Recognition of a DUF1018 domain-containing protein by a helical minibinder

A binder for this site on a DUF1018 domain-containing protein faces a mixed surface, where aromatic and aliphatic side chains lie among charged ones. It has to cover the nonpolar groups while leaving each charge with either water or a partner. The structures and binding outcomes described here are computed predictions, not measurements.

Target sequence: MTKENKTMDEIHRGLVKKYHTLCTLLGISDDERKTIAASYGVESSRDIDTHDLIDICGKLSAQLNKKQGDDTDKLRKRVMAAIGSWLRSTGRTSNASVIKGIACRCTGYSDFNKIPRERLRNLIGLFNNKQTDARQAEAVKQAMLSETLARYAGGDNVAQA

Starting binder, 65 residues: SPNLTEAERLELMRANFFLLEESFETQDRLDYYIENGGSPEQIEKARALLRRIQIAMRNIEKQLQ

The two are predicted to dock like this:
């Protein structure tokens, strides 16, 4: 059966491909990959036995999952700090419930823990760049407000400058 | 909305944040007028502006969902 012959070679090639992808995502260098291959008695990752490739891919996958979770937690902490700092600068209470509510409203998500990393980065930039934007002249702010209200609220509800 | 480009999404987020800032400033002015005997016209103008800002923010937030 072609499936049986195909399965062993294709499984192995797939594992080699998965291994190289995991190494790239974890920042494992070519020199480190040579050291890993040498620990199995071979010169190339492609020569590592299938059983050993399964084992090391499992370990690297677990490391990647932990690293990605840790990175997202770091972004969440930065978002909390940025919004909290902004709230305090306006004289407002900066408890976690208020901060998470603002983050959710600004991104369109209902659960803070489900806000994607890209949106978390957007929030950090938005709230940290506040000082520069907040120093605009009052006349410019009134024109921006009138334009924004016309665009999103409609009608003749323009605030005068 | 799943049809927003990244640029459109960021523009909506920036607009919503700008309106949030303006709502805080407007609320502070309203509170000041109430505490210090502001005219009924000043108070109603601030309240009307706050209502308009809140409508605009809701519309932006619907697009972001």
């Amino acid at each position: 059966m072609t499936k049986e012959n195909k399965t062993m070679d294709e499984i192995h090639r797939g594992l080699v491909k998965k291994y190289h992808t995991l190494c790239t995502l974890l920042g494992i260098s070519d020199d480190e990959r040579k050291t890993i291959a040498a620990s199995y008695g071979v010169e190339s990752s492609r020569d590592i036995d299938t059983h050993d490739l399964i084992d090391i891919c499992g370990k690297l996958s677990a490391q990647l999952n932990k690293k990605q979770g840790d990175d997202t937690d770091k972004l969440r902490k930065r978002v909390m700090a940025a919004i909290g700092s902004w709230l305090r600068s306006t004289g407002r209470t900066s408890n976690a419930s208020v901060i998470k509510g603002i983050a959710c409203r600004c991104t369109g998500y209902s659960d803070f823990n489900k806000i994607p990393r890209e949106r978390l980065r957007n929030l950090i930039g938005l709230f940290n760049n506040k000082q520069t934007d907040a120093r605009q002249a009052e006349a410019v702010k009134q024109a921006m407000l009138s334009e924004t209200l016309a665009r999103y609220a409609g009608g003749d509800n323009v605030a005068q400058a | 909305s799943p049809n927003l480009t990244e640029a459109e999404r960021l523009e909506l987020m920036r607009a919503n944040f700008f309106l949030l800032e303006e709502s805080f400033e407007t609320q502070d002015r309203l509170d000041y007028y109430i505490e210090n005997g502001g005219s009924p016209e000043q108070i109603e103008k601030a309240r009307a502006l706050l209502r308009r800002i809140q409508i605009a923010m809701r519309n932006i937030e619907k697009q972001l969902q």

The binder has two helices. At the start, the first runs past target Arg119, Leu126, Trp86 and Arg92, while the second touches the regions around target Tyr152 and Thr107. Each mutant is made from the running best, initially the starting design.

1. Predicted binding to the target under E6D, N16D and I55T is preserved. On the first helix, binder Asp6 keeps the salt bridge to target Arg119 but sits near the like charge of Glu118, and binder Asp16 pairs with target Arg105. That arginine loses its bridge to binder Glu61, so gain and loss may cancel. On the second helix, Thr55 meets target Ala153 as isoleucine does. The starting design stays.

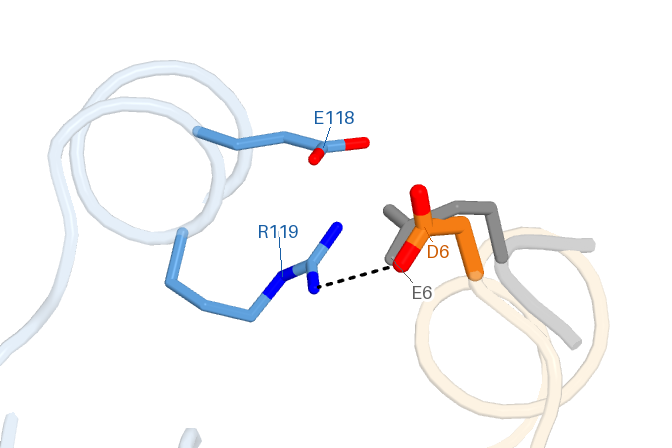
E6D beside target Glu118 and Arg119, with the old side chain gray, the new one orange and target residues blue. Here and below, any dashes link polar atoms that lie close in one sampled model; the text counts only contacts that most of the models share.

2. Against the running best, the F24L, R52Y, L64S mutant loses on predicted affinity. Binder Phe24 lies against target Trp86, Leu87, Thr90 and Arg92, with a backbone hydrogen bond to Arg92; leucine keeps only the packing on Trp86 and Arg92. Binder Tyr52 gives up a hydrogen bond to the backbone of target Leu149 and contact with Asn157, and binder Ser64 only grazes Thr107. Any of these losses could contribute, and the swaps are dropped.

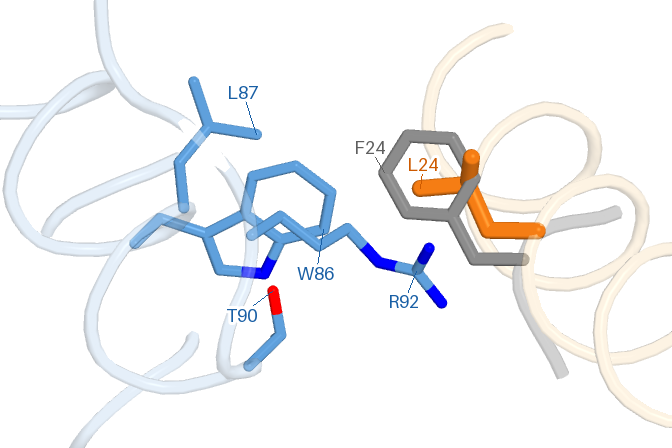
F24L with target Trp86, Leu87, Thr90 and Arg92.

3. The E21K mutant is classed as affinity-enhancing in the prediction. Both glutamate and lysine at this first-helix position rest against target Trp86, so the contacts alone do not explain the gain. A cation may be the better neighbor for an electron-rich indole ring. This mutant becomes the running best.

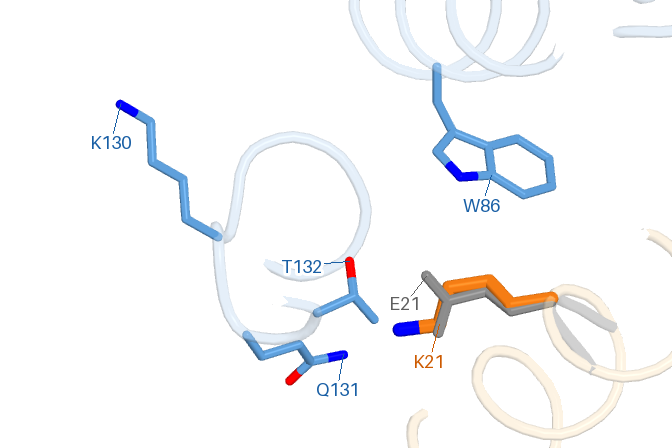
E21K with target Trp86, Lys130, Gln131 and Thr132.

4. Modelled binding under E11Y is about unchanged. In the running best, Glu11 on the first helix only brushes target Arg151, whereas tyrosine forms a hydrogen bond to it. An exposed hydrogen bond competes with water, which may be why this one adds so little. Glu11 is retained.

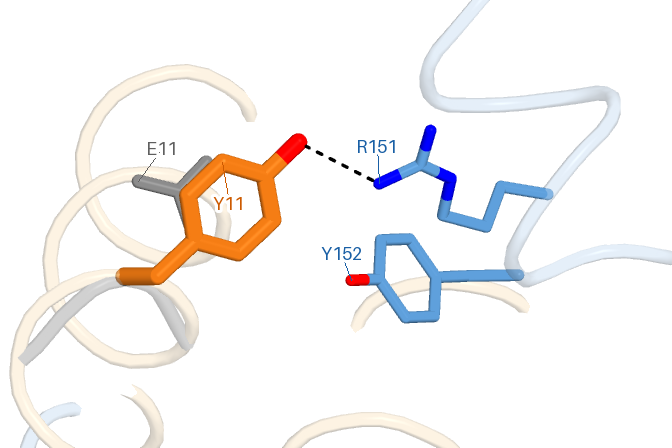
E11Y with target Arg151 and Tyr152.

5. Against the running best, the E6D mutant ties on computed affinity. The shorter acid still pairs with target Arg119 and here avoids the like charge of Glu118, although binder Arg9 stops packing on Arg119. Either carboxylate appears adequate, and the swap is not kept.

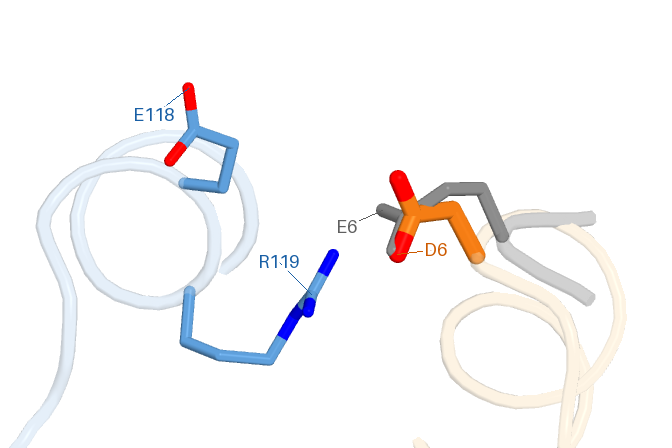
E6D with target Glu118 and Arg119.

6. The K21L mutant is predicted to be affinity-reducing. Leucine still touches target Trp86, but binder Phe17 and Leu20 lose their contact with that ring. A branched hydrocarbon may disturb the neighboring packing, and it lacks the charge that may favor lysine here. Lys21 stays.

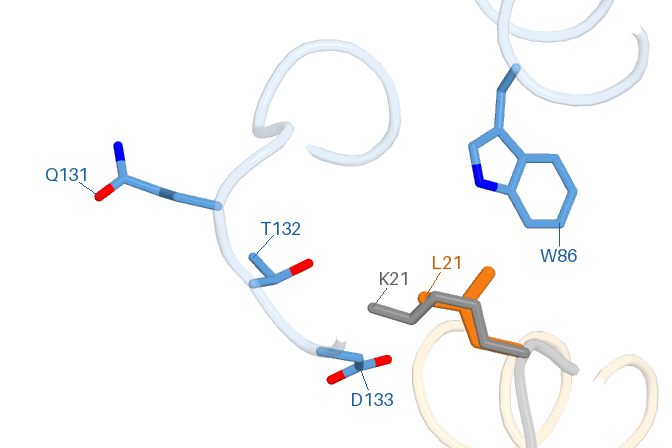
K21L with target Trp86, Gln131, Thr132 and Asp133.

7. Predicted binding under M13V is impaired. From the binder's first helix, Met13 reaches target Asn122, Leu123 and Leu126, whereas valine makes only glancing contacts. Binder Phe17 also comes away from target Trp86. The short, branched side chain probably cannot span the gap that flexible methionine fills, and Met13 is retained.

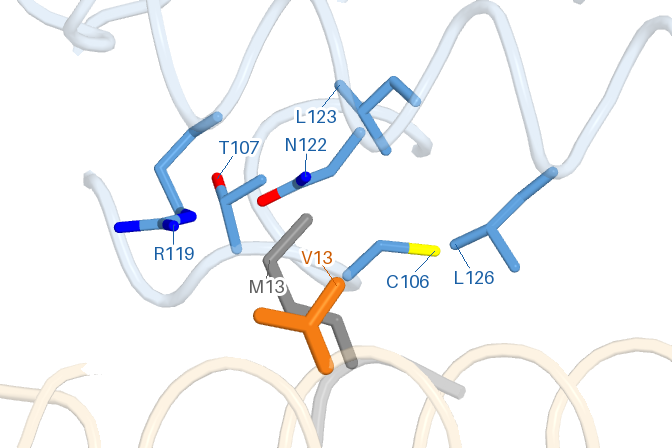
M13V with target Cys106, Thr107, Asn122, Leu123 and Leu126.

8. Against the running best, the F17L mutant ties on modelled affinity. Binder Phe17, midway along the first helix, sits against target Trp86, Leu126 and Phe127. Leucine keeps the latter pair and exchanges Trp86 for Cys106, suggesting that an aliphatic group can cover this nonpolar patch about as well as a ring. The running best is unchanged.

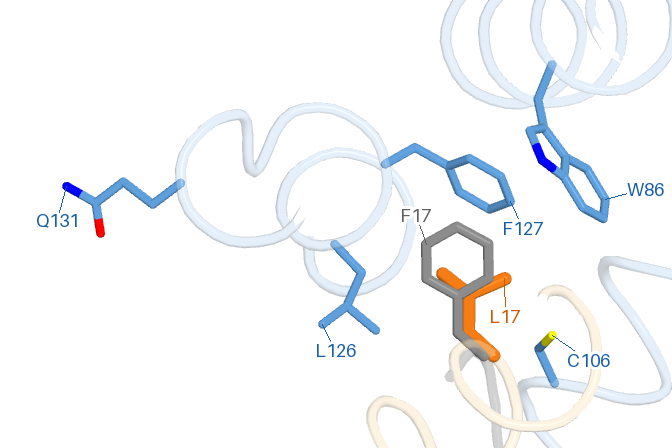
F17L with target Trp86, Cys106, Leu126 and Phe127.

9. The F17H mutant is computed to be strongly affinity-reducing. Histidine finds no lasting contact in place of the packing on target Trp86, Leu126 and Phe127. The binder shifts, and its Glu6 loses the salt bridge to target Arg119. Since leucine is tolerated, the likely cause is the cost of burying a polar imidazole among hydrocarbons. Phe17 stays.

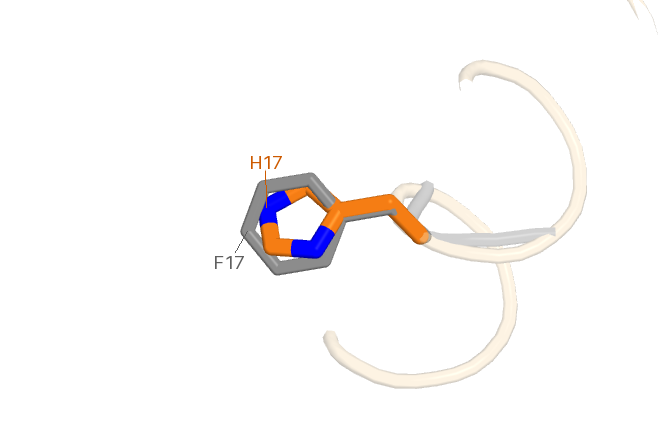
F17H, with the old binder laid onto the new pose and no target residue near enough to draw.

10. Binding under I55V is expected to be preserved. Both side chains lean on target Ala153 from the binder's second helix, so the extra carbon of isoleucine seems to contribute little. Binder Phe24 loses contact with target Thr90 at no evident cost. The swap is not carried forward.

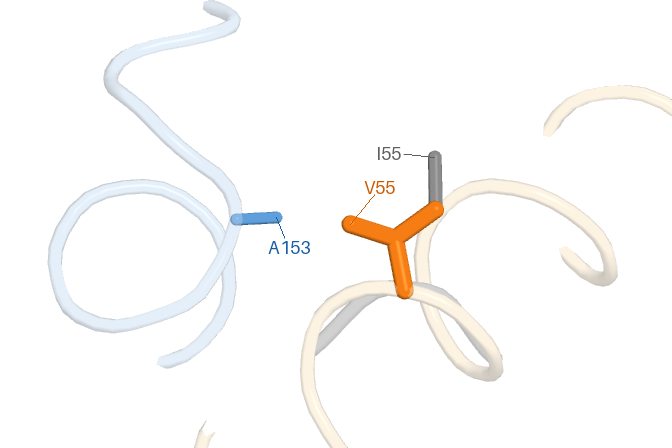
I55V with target Ala153.

11. Against the running best, the E6D, A56R, L64F mutant wins on predicted affinity. At the end of the second helix, Phe64 covers target Cys106, Thr107 and Gly108, where leucine meets only Thr107. Binder Arg56 lies against target Met144, replacing alanine's contacts with Tyr152 and Ala153, and binder Asp6 keeps the Arg119 bridge. The whole binder moves: its Arg14 reaches target Gln131 and nears the like charge of Arg135, while its Phe18 leaves Met144 and Leu145. E6D alone is neutral, which points to the other swaps without separating them. All three enter the running best.

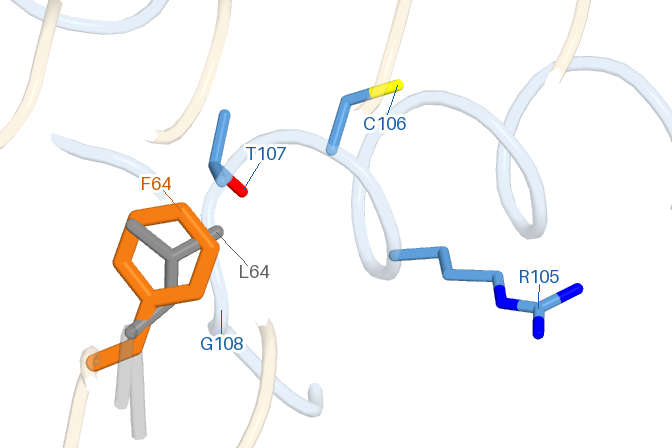
L64F with target Arg105, Cys106, Thr107 and Gly108, the old binder laid onto the new pose.

12. The L10I, A15G, F17M mutant is predicted to be strongly affinity-reducing. Binder Ile10 still meets target Asn122, and Met17 keeps target Trp86, Leu126 and Phe127, though not Gln136. Gly15 lacks the methyl group that alanine sets against target Ala139 and Val140, and the binder changes position. Glycine may also loosen the first helix, but the loss cannot be assigned to a single swap. None is kept.

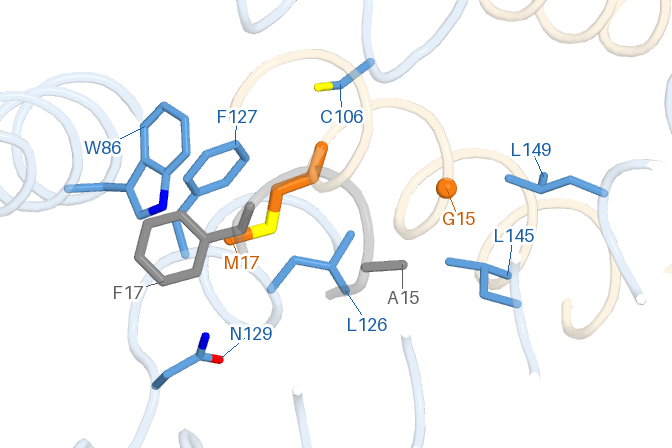
F17M and A15G with target residues including Trp86, Cys106, Leu126 and Phe127.

13. Modelled binding under N16W is improved. Binder Asn16 forms a hydrogen bond to the backbone of target Arg105; tryptophan instead spreads across Ile102, Arg105 and Cys106. The broad indole suits both nonpolar side chains and arginine, and the surface it buries probably outweighs the lost bond. Nearby, binder Met13 gains target Cys106 and leaves Leu126. Trp16 joins the running best.

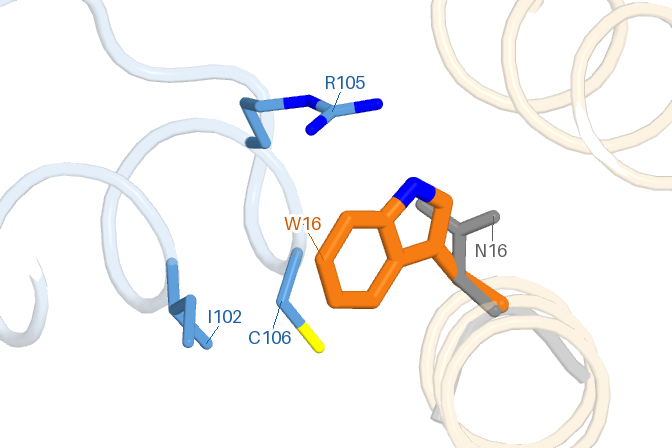
N16W with target Ile102, Arg105 and Cys106.

14. Against the running best, the Q63M mutant ties on computed affinity. Near the end of the binder's second helix, glutamine and methionine alike only skim target Ala143. The more hydrophobic side chain apparently finds little to cover, and Gln63 stays.

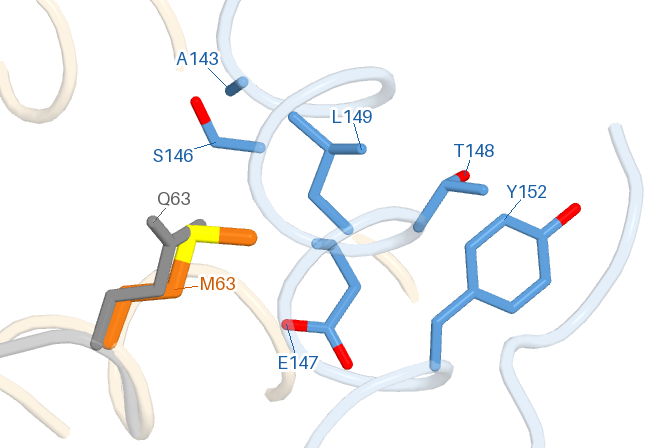
Q63M with target residues including Ala143, Ser146 and Glu147.

15. The F17L mutant, made on the present running best, is classed as affinity-neutral in the prediction. Leucine retains the contacts with target Trp86, Leu126 and Phe127. Binder Leu10, Met13 and Arg14 close onto Leu126, while binder Lys21 loses a hydrogen bond to target Gln136. Nonpolar bulk again seems sufficient, and Phe17 remains in place.

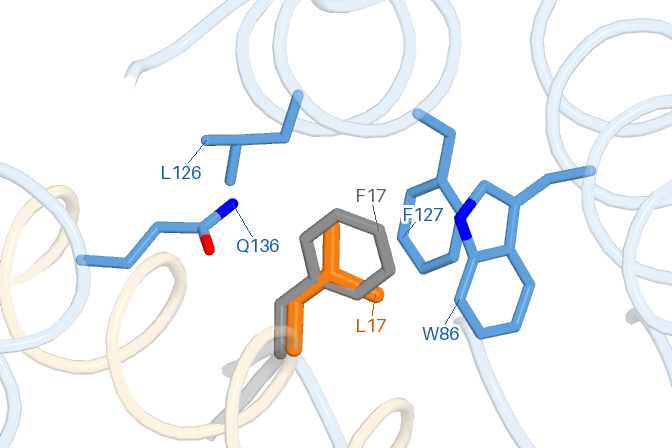
F17L with target Trp86, Leu126, Phe127 and Gln136.

16. Predicted binding under K62Y is preserved. Neither lysine nor tyrosine at this second-helix position engages the target consistently, which probably explains why trading a charge for a ring goes unnoticed. The running best stands.

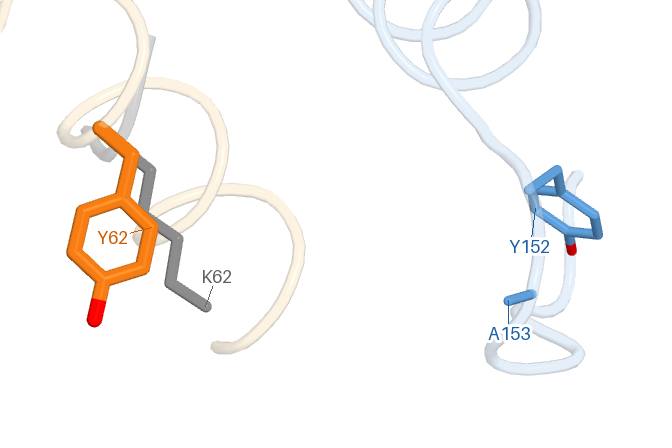
K62Y with target Tyr152 and Ala153.

17. Against the running best, the F24W, D28G, Q63M mutant loses heavily on modelled affinity. Binder Trp24 keeps most of phenylalanine's contacts but not target Thr90, and Gly28 forfeits the salt bridge to target Arg92. Binder Met63 now reaches target Leu149 and Tyr152, while binder Arg14 lets go of Gln131. Because Q63M alone is neutral, suspicion falls on the larger ring, the missing charge or a glycine within the helix, none of them tested separately. The swaps are discarded.

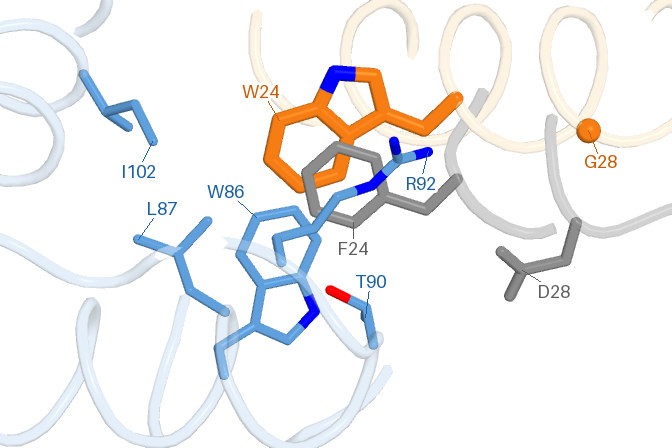
F24W and D28G with target Trp86, Leu87, Thr90, Arg92 and Ile102.

The best design overall is mutant 13, which carries E6D, N16W, E21K, A56R and L64F. It is predicted to bind far better than the starting design, and its interface is modelled with confidence.

Final binder: SPNLTDAERLELMRAWFFLLKESFETQDRLDYYIENGGSPEQIEKARALLRRIQIRMRNIEKQFQ

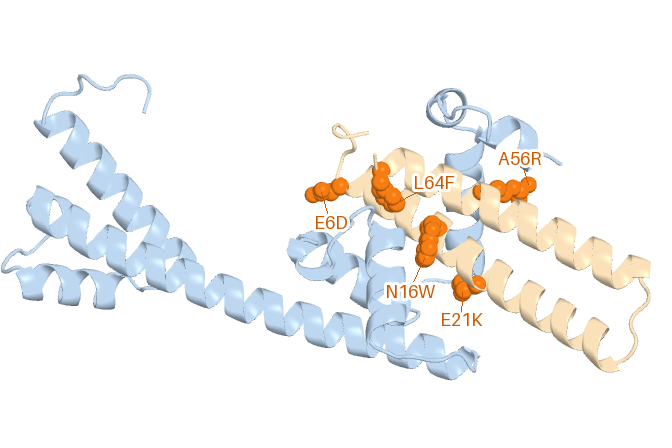
The final complex, with the target pale blue, the binder pale orange and side chains that differ from the start as orange spheres.

The predictions favor a first helix that lays substantial nonpolar side chains against the target. Binder position 13 prefers the reach of methionine toward target Cys106, Thr107, Asn122 and Leu123, and position 16 benefits from tryptophan over target Ile102, Arg105 and Cys106. Position 17 takes phenylalanine or leucine against target Trp86, Leu126 and Phe127. Binder Phe24 lies on Trp86 and its neighbors, and on the second helix Phe64 covers target Cys106 to Gly108 while Arg56 meets Met144, although the evidence for these three comes only from combined swaps.

Charged partners surround this core. Lysine is preferred to glutamate or leucine at binder position 21, where in the final model it rests on target Trp86, pairs with Asp133 and forms a hydrogen bond to Gln136. Either acid at binder position 6 serves target Arg119, and binder Asp28 pairs with target Arg92. The swaps tried at binder positions 11, 55, 62 and 63 make little difference on their own. The predictions disfavor a short side chain at 13 and a polar ring at 17, and they suggest caution with glycine at 15 or 28, each of which removes a target contact in a mutant computed to bind far more weakly.